Student: The target is the phage gp6-like head-tail connector protein from Hymenobacter.

Target sequence: MTTHNQEAYRALRAYLTHLLTDPRDTALENIPAPLRASVEAFLLGKTVYHDAADRPVIYAHDLAAWAHQVVHMSGLEYPVSLATVDINSLRQAMAA

Starting minibinder: LRESKRFLEESIRKLATGEVSENGLFSMFFKASEFLHENRKQLKKSKDKKERKAAKKYIRVLKILKKVVIKNYLALQ

Modelled complex:
Amino acid sequence: MTTHNQEAYRALRAYLTHLLTDPRDTALENIPAPLRASVEAFLLGKTVYHDAADRPVIYAHDLAAWAHQVVHMSGLEYPVSLATVDINSLRQAMAA
Amino acid sequence: LRESKRFLEESIRKLATGEVSENGLFSMFFKASEFLHENRKQLKKSKDKKERKAAKKYIRVLKILKKVVIKNYLALQ
């Protein structure tokens, strides 16, 4: 029975990875089915717009806020090794 | 503006020390996207020169941060 929880977890991780590479306004019907209820719960009391096909669409910035919230709850704990070249760019941009 | 500065300073520190998990990279990316939205809103409505200058700076740095996070996440696979 742990396989069901692993599958939901993998679906979440896969979608979050997708959002890193393609962060745009998204029709709710295109949210993966296992995640749709979570997104809908997040959207309670928020404004969504409708596209030309009258589909409800979540703004990219609200999708990012949803993603930030669920990452806290996901338990994806894996240490990483990082390239240093981009750190200098960040430091210089902050100093300017 | 103060929140963006704190977030960027902490993010740079975490990246420099390697104190990051996969959750940390996701969180950093998505929180950076939230701050980008907020700073773009500030830039549109503010008439104060200092506020506009800070917002422009943070928009630039946040965009760089998101690229750094994507690059490092994809390298992990």

All structures and binding outcomes here are computed, and none is measured. Could E22R/K31L/L76S weaken the interaction with the target?

Tutor: Yes, it is predicted to weaken it. Binder Glu22 forms a salt bridge with target Arg13 and a backbone hydrogen bond with target Tyr78. Arg22 loses both and puts two positive charges close together. Binder Leu31 still lies against target His68, while Ser76 gives up leucine's contact with target Val80. Repulsion is a plausible cause, though the three effects cannot be separated. The starting design stays.

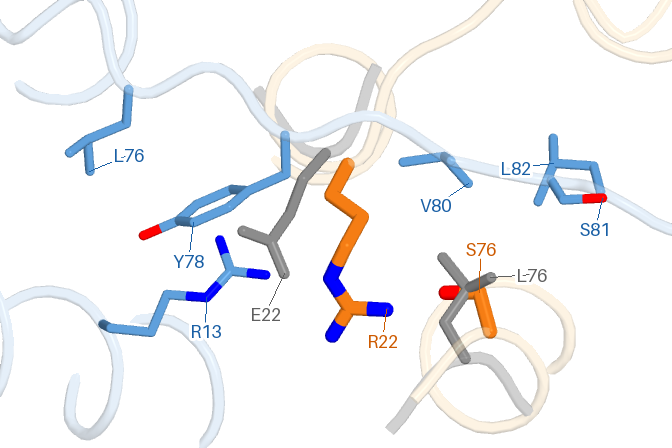
E22R and L76S near target Arg13, Tyr78, Val80 and Leu82, with old side chains gray, new ones orange and target residues blue. The close-ups each come from a single predicted structure, whose polar contacts are dashed; the text goes by what most predictions agree on, which may be fewer bonds.

Student: How should F26S rank against the starting design?

Tutor: Far below it in predicted binding. Phe26, on the binder's second helix, rests against target Leu16, Leu20 and Val71. A small, polar serine probably cannot cover this hydrophobic patch, but the mutant has no reliable placement from which to read new contacts.

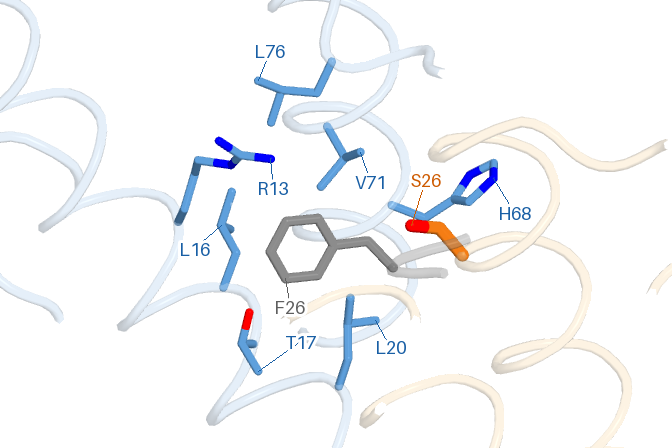
F26S with target Leu16, Leu20, Val71 and their neighbours.

Student: Is the I12L mutant a better binder than the starting design?

Tutor: No, they are predicted to be on par. Ile12, on the binder's first helix, contacts target Leu90. Leucine also reaches target Ile87, Arg91 and Met94, while binder Phe30 loses target Leu20. Touching more residues here brings no clear benefit, so isoleucine stays.

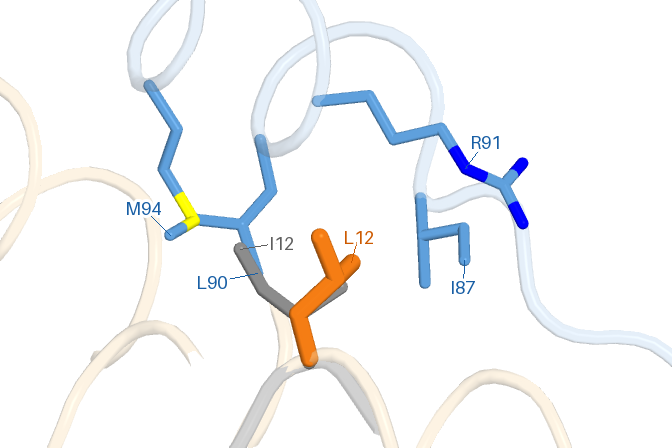
I12L with target Ile87, Leu90, Arg91 and Met94.

Student: Does F26L weaken or strengthen binding?

Tutor: It strengthens predicted binding, making this the best design so far. Binder Leu26 meets target Leu16, Leu20 and Val71, just as phenylalanine does, so the contacts alone do not explain the gain. Leucine may fit more comfortably than the aromatic ring while supplying the hydrophobic surface that serine lacks.

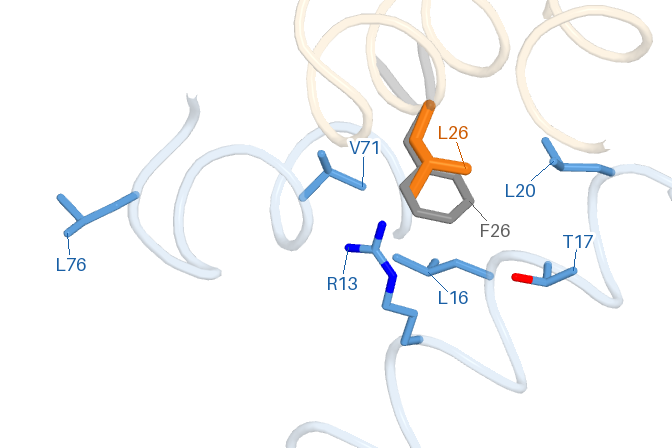
F26L among target Leu16, Leu20 and Val71.

Student: Could E9W/L26Y/K57W weaken the interaction?

Tutor: Yes, it is expected to weaken it greatly, and it is not kept. Beforehand, binder Glu9 only grazes target Met94, Leu26 occupies the hydrophobic patch, and binder Lys57 hydrogen bonds to the backbone of Met94. With three bulky aromatics, the binder's position becomes uncertain. Tyrosine may crowd the patch or bury its hydroxyl, but either tryptophan could also be responsible.

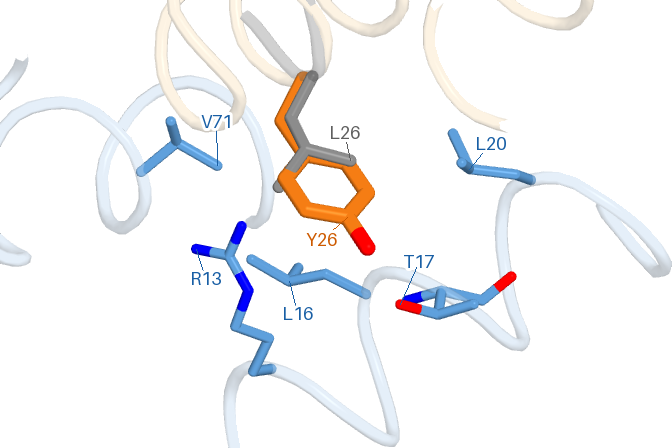
L26Y, with the mutant laid onto the earlier design's pose, near target Leu16, Leu20 and Val71.

Student: Where should I70T rank against the best design so far?

Tutor: Above it in predicted binding, so I70T is carried forward with F26L. Ile70, on the binder's third helix, touches target Leu20 and Thr21, and threonine keeps only Leu20. Meanwhile binder Phe29 gains target Pro23 and binder Leu74 gains target Leu20 and Thr21, although binder Leu26 and Phe30 lose Leu20. The smaller side chain may let its neighbours settle more favorably.

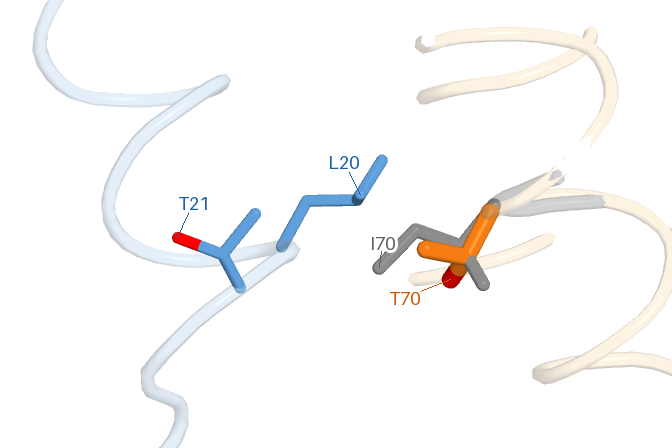
I70T beside target Leu20 and Thr21.

Student: Is the L26F version a better binder than the best design so far?

Tutor: No, it is predicted to be poorer. Binder Leu26 now contacts target Leu16 and Val71, and phenylalanine adds target Arg13, Thr17 and Leu20. Other contacts shift both ways, with binder Ala16, Asn72 and Leu74 each losing a partner. The larger ring may disturb the wider fit, consistent with the earlier comparison at this position. Leucine stays.

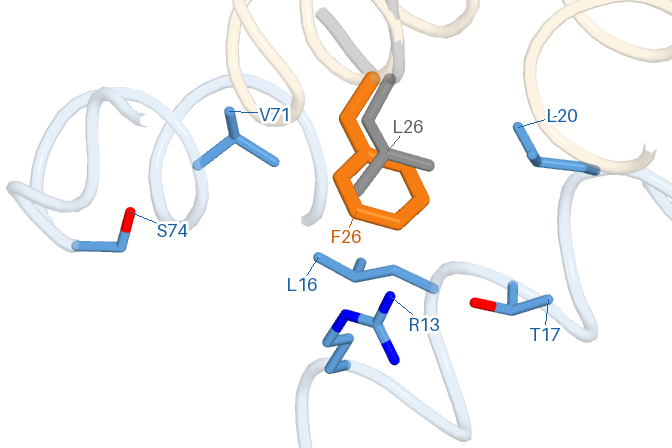
L26F with target Arg13, Leu16, Thr17, Leu20 and Val71.

Student: Does L26F/E38K/N72E weaken or strengthen binding?

Tutor: It weakens modelled binding and is set aside. Binder Phe26 again spreads across the patch, and position 38 has no lasting target contact with either charge. Binder Glu72 trades asparagine's hydrogen bond to the backbone of target Thr84 for one to Ala83, and touches target Leu82 and Val85. L26F is unfavorable alone, and the other two mutations together do not rescue it.

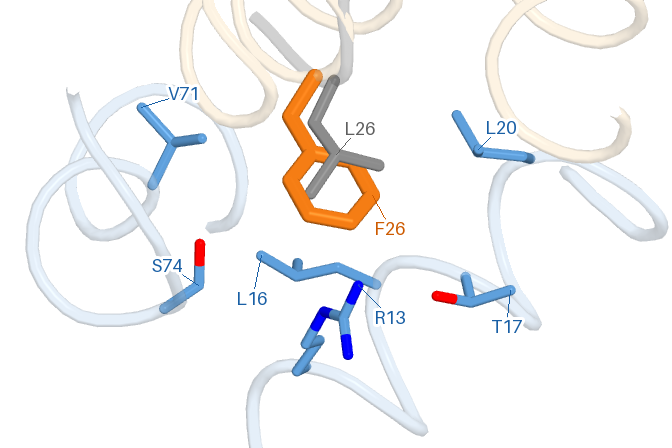
L26F near target Arg13, Leu16, Leu20, Val71 and Ser74.

Student: Could K5L/S27K/K66R weaken the interaction?

Tutor: Unlikely; it is predicted to strengthen it, and all three mutations are carried forward. Binder Ser27 hydrogen bonds to target His68. The longer Lys27 lies along target His68, Val71 and His72 and forms a salt bridge with Glu77, using both its hydrocarbon stem and its charged tip. Binder position 5 brushes target Met94 before and after, while Arg66 just reaches target Pro23. The salt bridge is an attractive explanation, but this mutant does not isolate it.

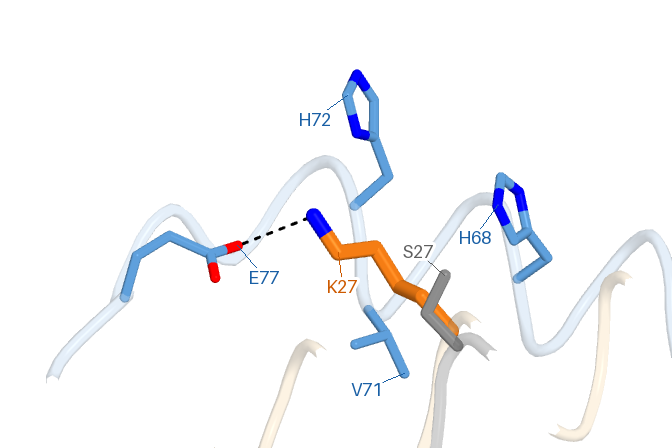
S27K with target His68, Val71, His72 and Glu77.

Student: How should K27R rank against the best design so far?

Tutor: Level with it in predicted binding, so lysine stays. Binder Arg27 loses target His72 but keeps His68, Val71 and the salt bridge to Glu77. Either long, positive side chain seems to suit this site.

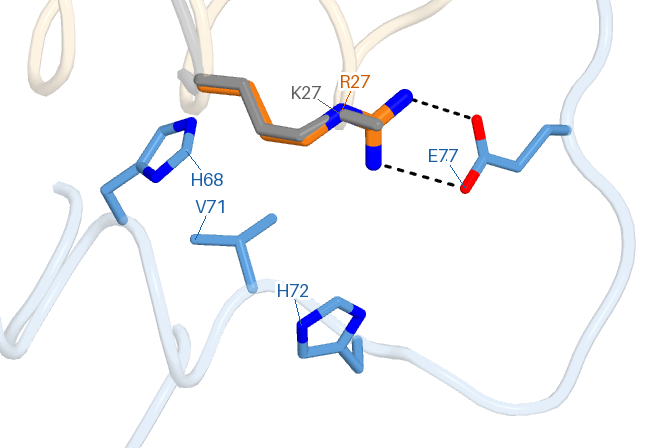
K27R beside target His68, Val71, His72 and Glu77.

Student: Does R66K make a better binder than the best design so far?

Tutor: No, a poorer one is predicted, so arginine stays. Binder Arg66 lightly touches Pro23 in a target loop, whereas lysine makes no consistent contact. The hydrogen bond from binder His37 to target His61 also disappears. This suggests that K66R contributes to the earlier triple mutant's gain, although so faint a contact hardly explains why.

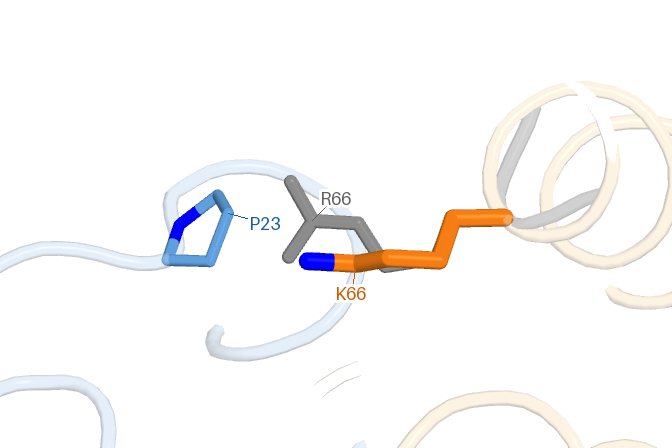
R66K near target Pro23.

Student: Does L74E weaken or strengthen binding?

Tutor: It greatly weakens predicted binding and is dropped. Binder Leu74 only skims target Thr17 and Thr21, and glutamate skims Thr21 alone. That small change does not account for the large loss. One possibility is that an unpaired charge is costly at the edge of the hydrophobic patch.

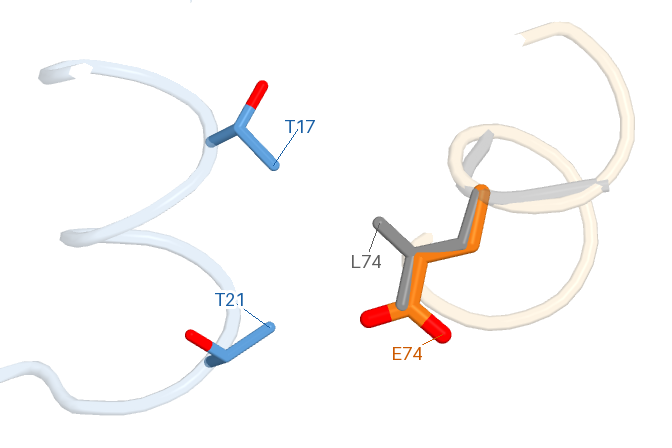
L74E near target Thr17 and Thr21.

Student: Could L26M/Y73F/L74Q weaken the interaction?

Tutor: Yes, weaker binding is expected, so none of these is kept. Binder Met26 retains target Val71 but exchanges Leu20 for Leu16. Binder Phe73 lies against target Thr17 and Leu20 as tyrosine does, and Gln74 loses the light touch on Thr17. A polar residue at 74 may again be unfavorable, but the flexible methionine or the missing hydroxyl could matter too.

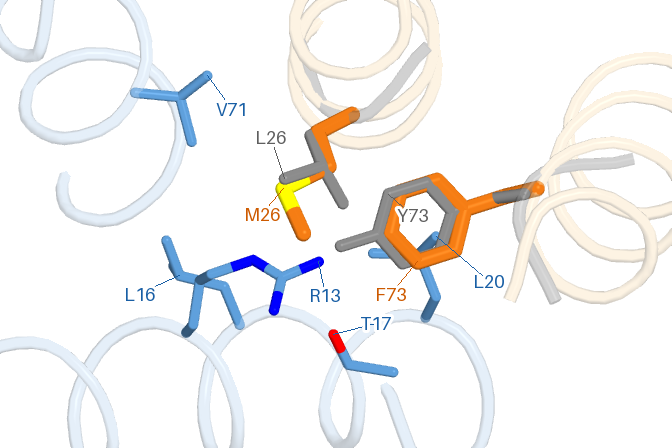
L26M and Y73F with target Leu16, Thr17, Leu20 and Val71.

Student: Where should V61W rank against the best design so far?

Tutor: Below it in predicted binding, so valine stays. Val61, on the binder's third helix, sits against target Ala93 and Met94. Tryptophan keeps both and hydrogen bonds to the backbone of Ala93, but binder Lys57 loses its packing and hydrogen bond with Met94. The large ring may gain its contact by displacing a useful neighbour.

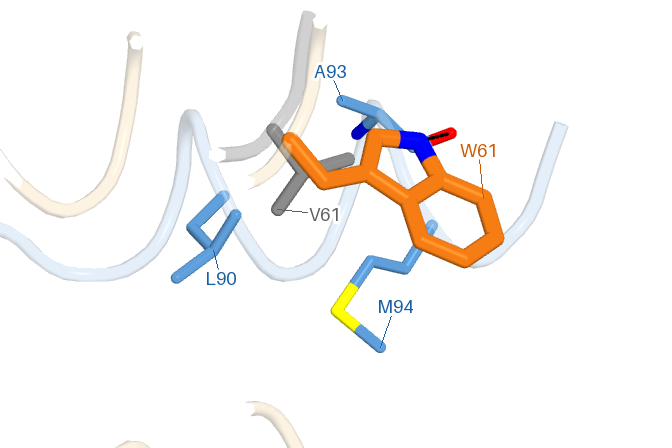
V61W with target Leu90, Ala93 and Met94.

Student: Is N23V/K27Q/I64Y a better binder than the best design so far?

Tutor: No, it is predicted to be far poorer and is discarded. Binder Asn23 hydrogen bonds to the target's Arg13, Ser74 and Leu76 backbone, which valine's side chain cannot do. Neutral Gln27 loses the salt bridge to target Glu77 and keeps only Val71. Binder Tyr64 retains target Leu90 and adds Ser89. The lost polar interactions are the likeliest cause, though no single mutation can be blamed.

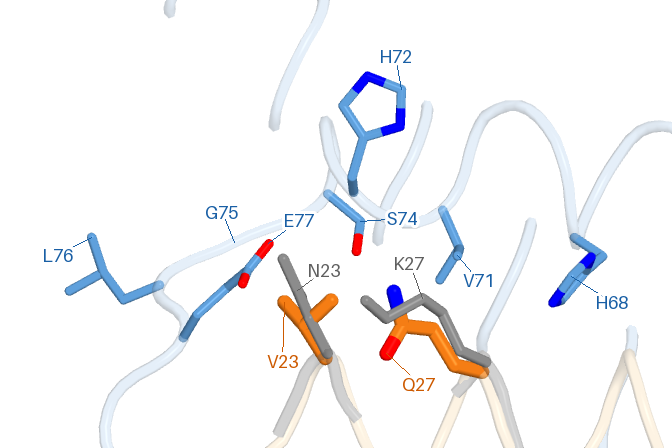
N23V and K27Q with target His68, Val71, Ser74, Leu76 and Glu77.

Student: Does V61T weaken or strengthen binding?

Tutor: Neither; predicted binding is steady, and valine stays. Binder Thr61 keeps the contacts with target Ala93 and Met94, and binder Lys57 now touches Ala93 too. Threonine resembles valine in shape, so alongside the tryptophan result, this suggests that size matters more here than a little polarity.

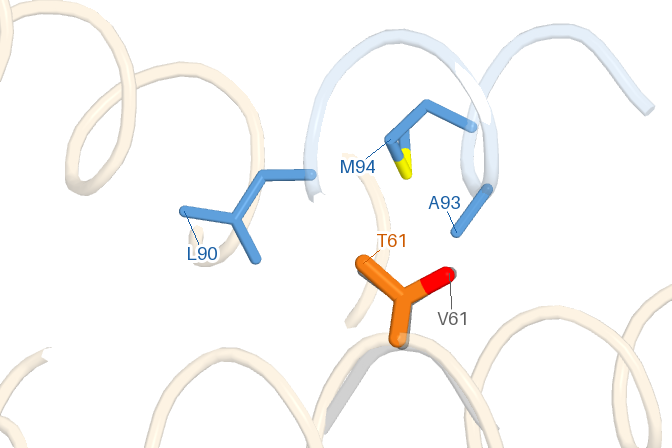
V61T beside target Leu90, Ala93 and Met94.

Student: Which design is best overall?

Tutor: The one carrying K5L/F26L/S27K/K66R/I70T. It is predicted to bind far better than the starting design, and its interface is modelled with confidence.

Final sequence: LRESLRFLEESIRKLATGEVSENGLLKMFFKASEFLHENRKQLKKSKDKKERKAAKKYIRVLKILRKVVTKNYLALQ

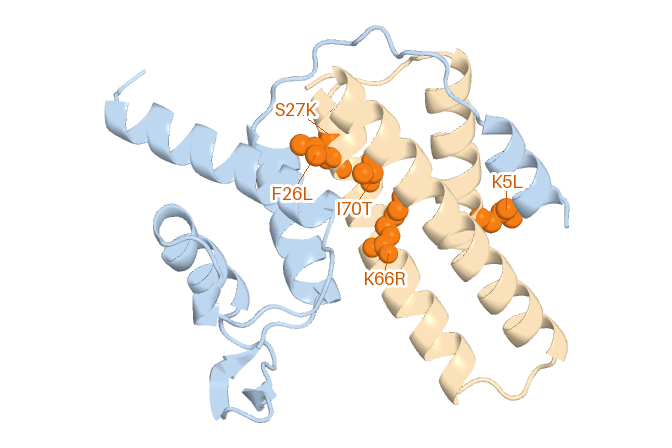
The whole final complex, with the target pale blue, the binder pale orange and side chains that differ from the start as orange spheres.

Student: What does this target want from a binder?

Tutor: The predictions favor hydrophobic cover around target Leu16, Leu20 and Val71, supplied by binder Leu26, Phe29, Phe30 and Tyr73. At position 26, leucine is preferred to phenylalanine, and serine fares much worse. Nearby on the binder, threonine is favored over isoleucine at 70, and arginine over lysine at 66.

Beside that patch, they favor matched polar groups: binder Glu22 facing target Arg13, binder Asn23 making hydrogen bonds, and lysine or arginine at 27 reaching target Glu77. The evidence for needing these comes from combined mutations.

A second surface, around target Leu90, Ala93 and Met94, takes the binder's aliphatic Leu8, Ile64 and Leu65, isoleucine or leucine at 12, and a compact valine or threonine at 61 that leaves room for Lys57. The roles of binder Leu8, Phe29, Phe30 and Leu65 rest on modelled contacts alone.

On the binder, the predictions argue against serine or an aromatic ring at 26, tryptophan at 61 and glutamate at 74, and more tentatively against a positive charge at 22 or losing the polar interactions at 23 and 27.